The target is a replication-associated protein ORF2/G2P domain-containing protein from Bacillaceae.

Target sequence: MYTKAIISNRFIEITQQSLAPLYSKTLSGGRKSTTTGMSENYNTNRKISINRARRDIRRLLECNFPSQYAFVTLTFGNKLDFDTTNIDICNKKFSDFKKRIVYFLKKNEYPELKYIGITEFQDNRGGAVHYHLICNLTKVSNGRLADLWKYGTVHRQEVKSNPLENEKISNYLKKGISDPRLAGKKKYLRSKSLKKPTKVVISDIEKLKRLLDSTGSVNLSFETYNSPLYGDINYQTYYTLNPKEIMNYAEEIK

Starting minibinder: MSKLEQIEEQLKEFRELLKYFKENVKEYKKSGGDSDFSEIVRFQARFLIKLGENILRRLKKLL

Every structure and binding outcome here comes from computation, not experiment.

## Round 1

What happens to binding with Q10N, K22E and R58L? Binder Gln10 rests on target Leu241, binder Lys22 has no lasting contact, and binder Arg58 hydrogen-bonds to the backbone of target Asp213.

Prediction: Binding decreases, so the starting binder remains the working design. Asn10 still meets target Leu241, but Leu58 loses the hydrogen bond. No single mutation can be blamed.

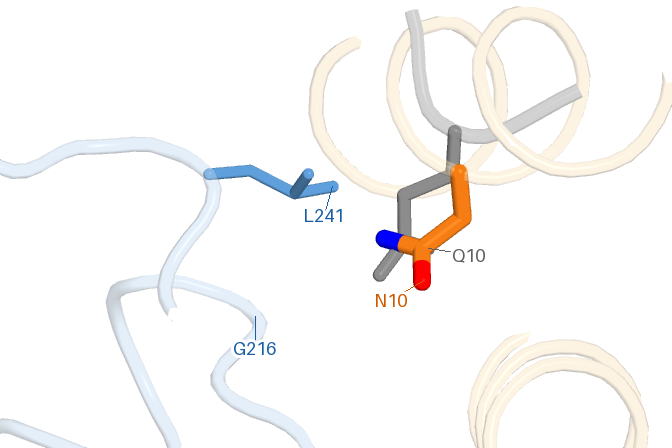
Q10N beside target Gly216 and Leu241, with the old side chain gray, the new one orange and target residues blue. Here and below, any dashes link polar atoms that lie close in one sampled model; the discussion ignores those that don't recur across predictions.

## Round 2

K22E, F43Y and R58L: keep or toss? Two mutations recur, joined by one at binder Phe43, which lies against target Glu167.

Prediction: Toss; binding worsens. Tyr43 retains that contact, but binder positions 54 and 58 lose hydrogen bonds to the target backbone. Sharing K22E and R58L with round 1 suggests that either could contribute.

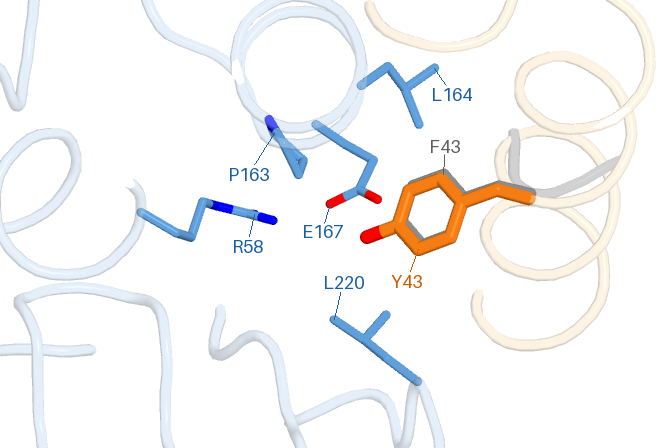
F43Y near target Arg58, Leu164 and Glu167.

## Round 3

Do E13H and I40E improve, impair or maintain binding? Binder Glu13 forms a salt bridge with target Arg10, and binder Ile40 leans on target Lys168.

Prediction: They likely impair it. His13 trades the bridge for contact with target Leu241. Glu40 stays against Lys168, but binder Glu27 and Asp36 lose their salt bridges, perhaps because another acid disturbs the local charge pairing.

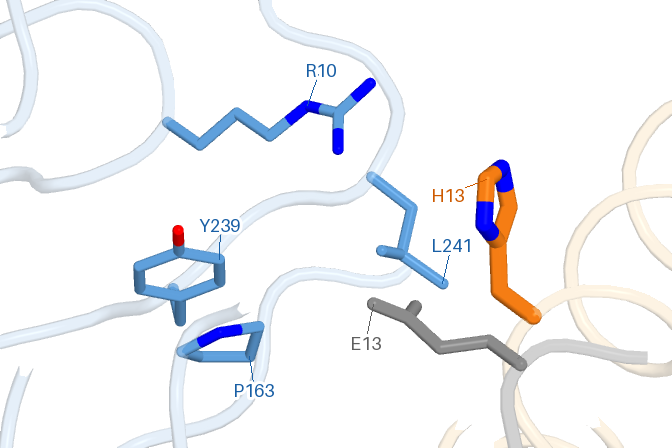
E13H near target Arg10, Tyr239 and Leu241.

## Round 4

How does binding respond to Q6W and F43H? Binder Gln6 grazes target Ser214 and Leu241, while binder Phe43 meets target Glu167.

Prediction: Binding decreases. Trp6 bonds to the Ser214 backbone and covers target Thr215, Gly216, Leu241 and Asn242, but His43 hardly reaches Glu167. Poorer packing by the smaller, more polar ring may outweigh the added contacts.

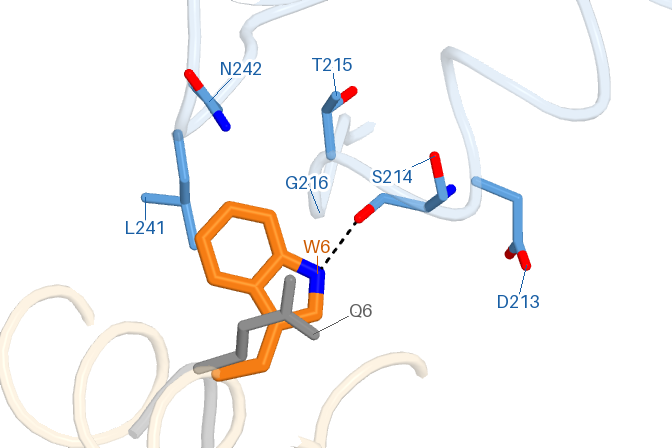
Q6W beside target Ser214, Thr215, Gly216, Leu241 and Asn242.

## Round 5

Are E13Q, L17E and F47N worth keeping? Binder Glu13 pairs with target Arg10. Binder Leu17 and Phe47 share target Pro163 and Leu164, and Phe47 also reaches target Val218, Leu220 and Tyr239.

Prediction: Toss; binding worsens greatly. No reliable bound arrangement emerges, plausibly because polar side chains cover this hydrophobic patch poorly.

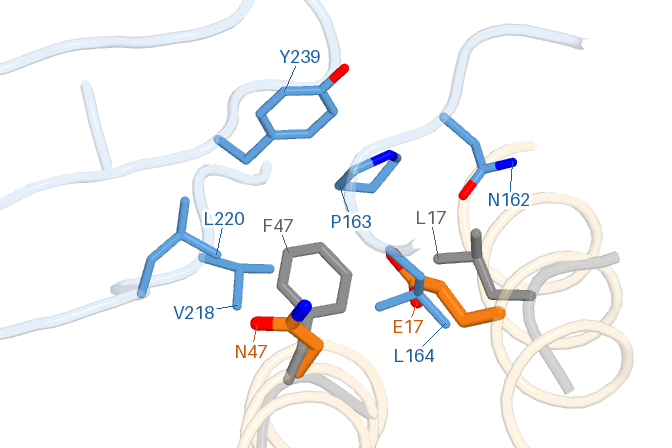
F47N and L17E laid onto the earlier pose, near target Pro163, Leu164, Leu220 and Tyr239.

## Round 6

Does I40V help, hurt or maintain binding? Binder Ile40 sits against target Lys168.

Prediction: It likely helps, and joins the working design. Valine keeps the same contact while being one carbon smaller. It may fit more easily, but the contacts do not explain the gain.

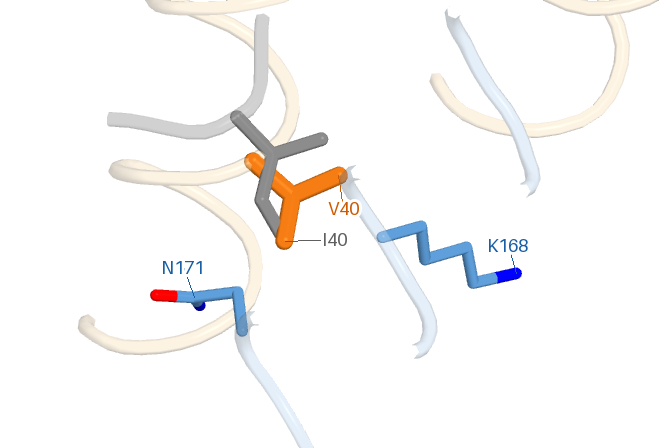
I40V beside target Lys168 and Asn171.

## Round 7

What do F21I, E27D and R58E do to binding? Binder Phe21 brushes target Leu164, while binder Glu27 and Arg58 form salt bridges with target Lys168 and Asp213, respectively.

Prediction: Binding falls sharply. The binder cannot be placed with confidence. Glu58 may repel Asp213, and the shorter Asp27 may struggle to reach Lys168.

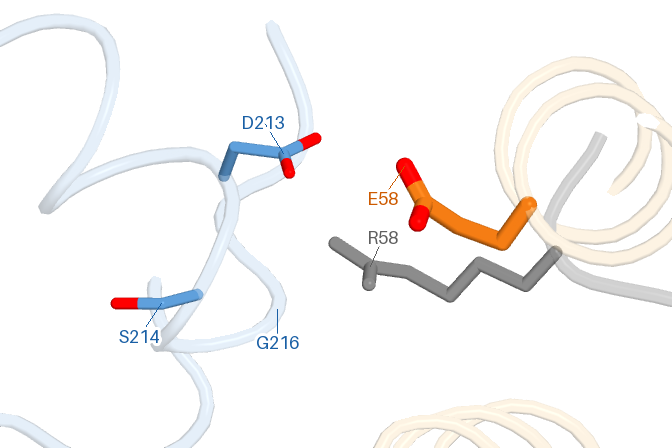
R58E near target Asp213, Ser214 and Gly216.

## Round 8

F43Y with R58L: keep or toss? Binder Phe43 contacts target Glu167, and binder Arg58 holds target Asp213 through a salt bridge and a backbone hydrogen bond.

Prediction: Keep both; binding improves greatly. Tyr43 stays on Glu167, Leu58 only skims target Gly216, and binder Gln10 and Glu13 gain hydrogen bonds to the Gly216 backbone and target Tyr239, respectively. Those bonds may offset the lost ones. Round 2 has the same pair, so its effect seems to depend on retaining binder Lys22, having Val40, or both.

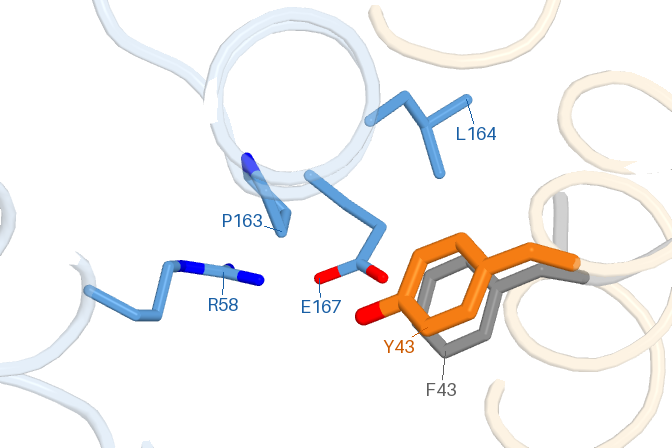
F43Y near target Arg58, Pro163, Leu164 and Glu167.

## Round 9

Would E13Q and D36G improve, impair or maintain binding? Binder Glu13 pairs with target Arg10 and hydrogen-bonds to target Tyr239. Binder Asp36 pairs with target Lys175.

Prediction: They likely impair it severely. Gln13 bonds to the backbone of target Leu241 instead, and Gly36 makes no lasting contact. Losing both salt bridges is a plausible cause, and glycine may also loosen the helix.

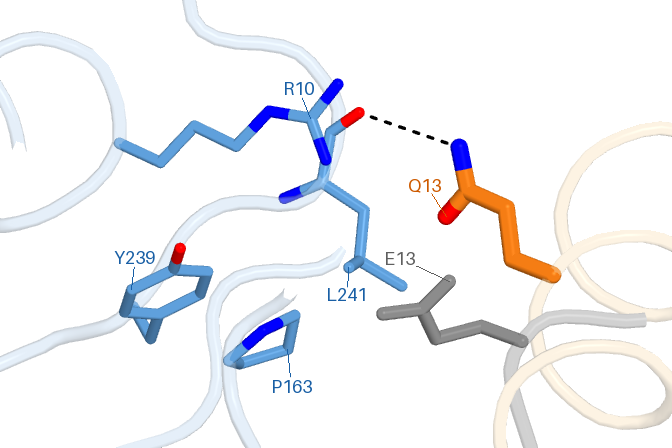
E13Q near target Arg10, Tyr239 and Leu241.

## Round 10

What happens with E16L, Y43E and F47N? Binder Glu16 has no steady partner, binder Tyr43 meets target Glu167, and binder Phe47 nestles among target Phe11, Pro163, Leu164, Leu220 and Tyr239.

Prediction: Binding drops steeply. As with F47N in round 5, no dependable complex appears, though neither round isolates that mutation. Lost aromatic packing is a likely cause, and Glu43 may also repel Glu167.

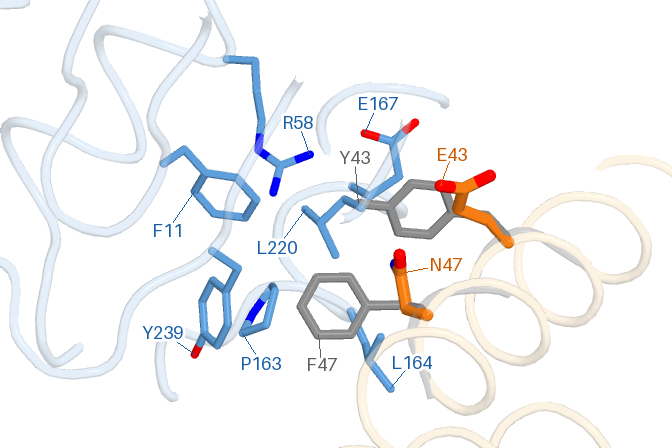
F47N and Y43E laid onto the earlier pose, near target Phe11, Leu164, Glu167 and Tyr239.

## Round 11

Should N24F, S35E and Q44S stay or go? Binder Asn24 hydrogen-bonds to target Glu165 and Lys168, binder Ser35 has no regular contact, and binder Gln44 bonds to the backbone of target Leu164.

Prediction: Keep all three; binding improves. Phe24 spreads across Leu164, Glu165 and Lys168, Ser44 still touches Leu164, and Glu35 stays free. Binder Tyr43 also reaches Leu164, so broader nonpolar packing may more than replace the lost hydrogen bonds.

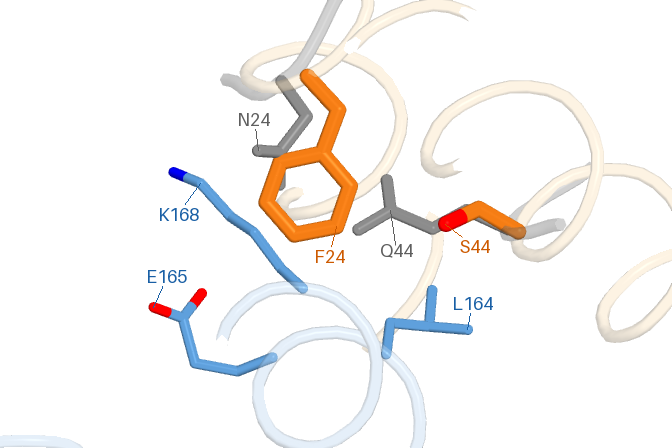
N24F and Q44S beside target Leu164, Glu165 and Lys168.

## Round 12

Does K26R strengthen, weaken or maintain binding? Binder Lys26 has no stable target contact.

Prediction: It likely maintains binding and is not adopted. Arg26 preserves the charge and also stays off the target. Binder Asp36 regains its bridge to target Lys175 without evident benefit.

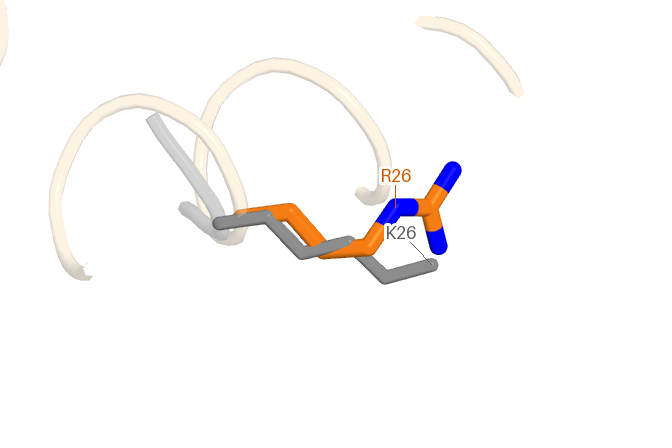
K26R, with no target residue close enough to draw.

## Round 13

How does binding change with F14H, L18T and E53Q? None of these binder positions consistently touches the target.

Prediction: Binding decreases. The new residues stay off the target too, yet hydrogen bonds to target Gly216, Tyr239 and Asn171 disappear. Polar replacements for Phe14 and Leu18 may disturb the binder's own packing.

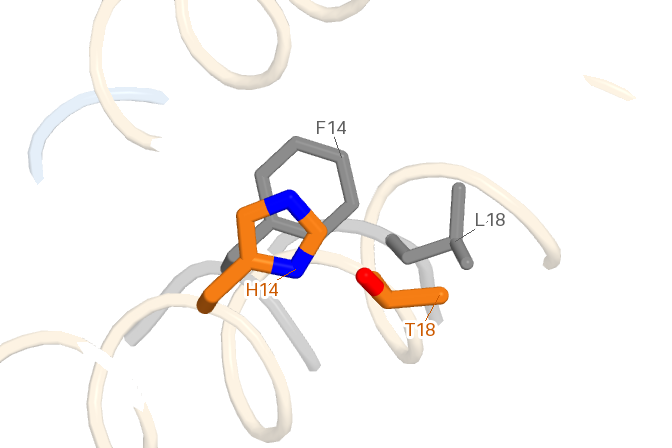
F14H and L18T, with no target residue close enough to draw.

## Round 14

E39Y, Y43A and N54T: keep or toss? Binder Glu39 pairs with target Lys174, and binder Tyr43 covers target Leu164 and Glu167. Binder Asn54 touches target Val218 and bonds to the target's Gly216 backbone.

Prediction: Toss; binding worsens. Tyr39 gains a hydrogen bond to Glu167, but Ala43 and Thr54 scarcely reach the target. The new contact probably cannot repay the lost packing and polar bonds.

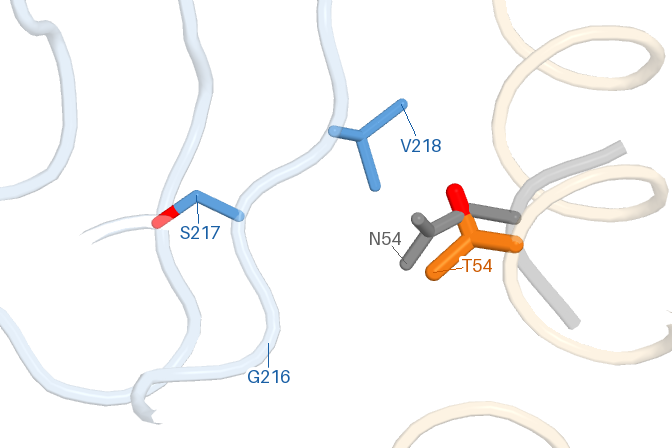
N54T beside target Gly216, Ser217 and Val218.

## Round 15

Do S38K and K50A improve, impair or maintain binding? Binder Ser38 lacks a steady partner, and binder Lys50 lies on target Leu220.

Prediction: They likely maintain it, and the working design is unchanged. Lys38 stays free and Ala50 still meets Leu220, suggesting that position 50 needs neither length nor charge.

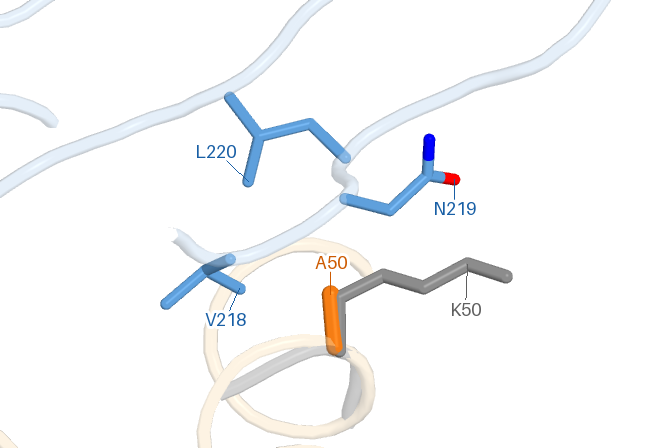
K50A beside target Val218, Asn219 and Leu220.

## Round 16

What does Q6I do to binding? Binder Gln6 now hydrogen-bonds to the backbone of target Ser214.

Prediction: Binding stays put, and Gln6 is retained. Isoleucine cannot make that bond and only brushes target Ser214, Thr215 and Gly216, so the bond appears dispensable.

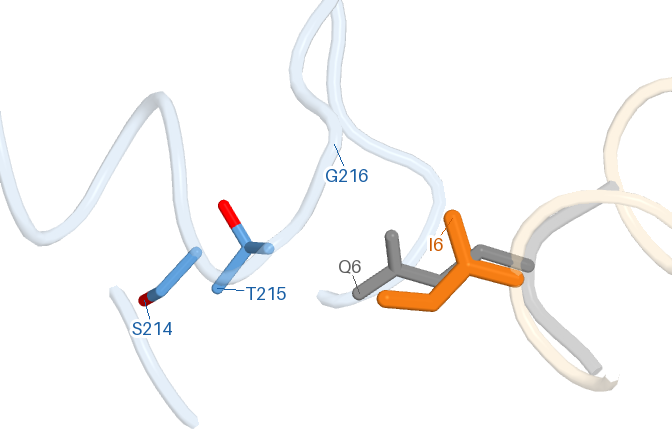
Q6I beside target Ser214, Thr215 and Gly216.

## Round 17

Is R42Q one to keep or toss? Binder Arg42 makes no persistent target contact.

Prediction: Either; binding is about the same, and Arg42 stays. Gln42 also finds no partner, which probably explains the indifference.

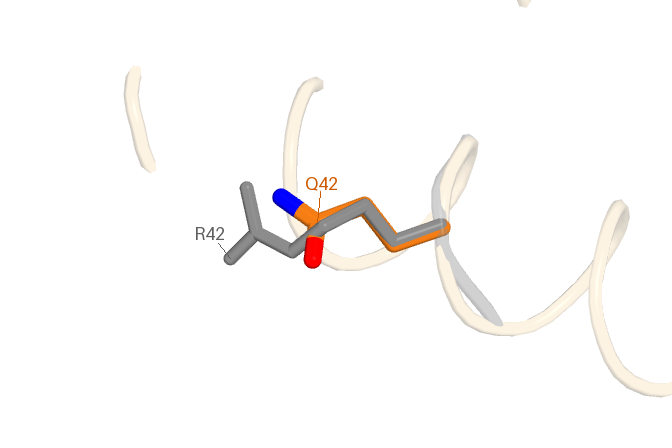
R42Q, with no target residue close enough to draw.

## Round 18

Would K50M help, hurt or maintain binding? Binder Lys50 rests against target Leu220.

Prediction: It likely hurts. Met50 shifts to target Val218, and binder Gln6, Gln10 and Glu13 lose their hydrogen bonds to the target. Since alanine is tolerated in round 15, altered seating is a likelier cause than lost charge.

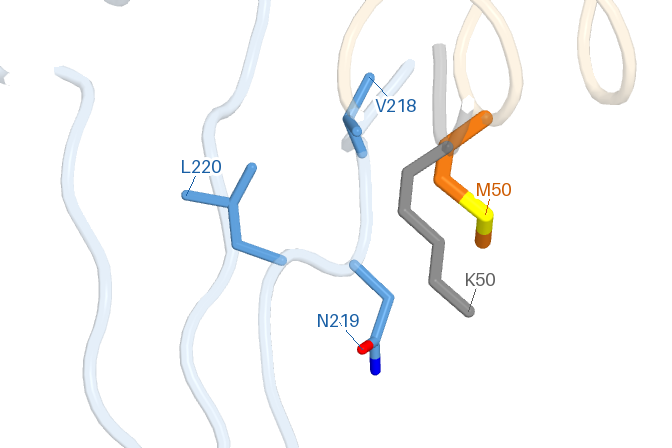
K50M beside target Val218, Asn219 and Leu220.

## What does this target want from a binder?

The best design carries N24F, S35E, I40V, F43Y, Q44S and R58L. It has a confidently modelled interface and is predicted to bind far better than the start.

Final sequence: MSKLEQIEEQLKEFRELLKYFKEFVKEYKKSGGDEDFSEVVRYSARFLIKLGENILRLLKKLL

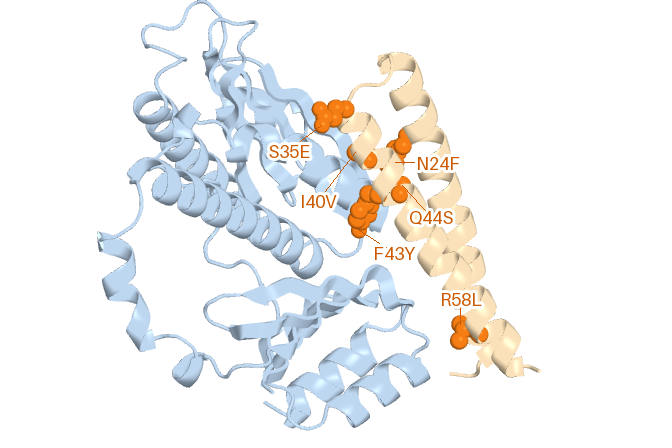
The final complex, with the target pale blue, the binder pale orange and side chains that differ from the start as orange spheres.

The predictions favor a hydrophobic center, with binder Leu17 and Phe47 covering the patch around target Pro163 and Leu164. Beside it, they favor aromatic rings at binder positions 24 and 43 and a compact valine at 40, although only the valine's benefit is shown alone.

Around that center, the favored design sets binder Glu27 and Glu39 against target Lys168 and Lys174, and binder Arg57 and Lys61 against target Asp213. It also keeps acids at binder positions 13 and 36, and Asn54 for a hydrogen bond to the target backbone. Binder position 58 can be leucine in the right background, and positions 6, 26, 38 and 42 tolerate some change.

The predictions disfavor mutation sets that put polar residues at binder positions 17 and 47, shrink the ring at 43, add acids at 22, 40 or 58, or make Phe14 and Leu18 polar. Methionine at binder position 50 is disfavored on its own.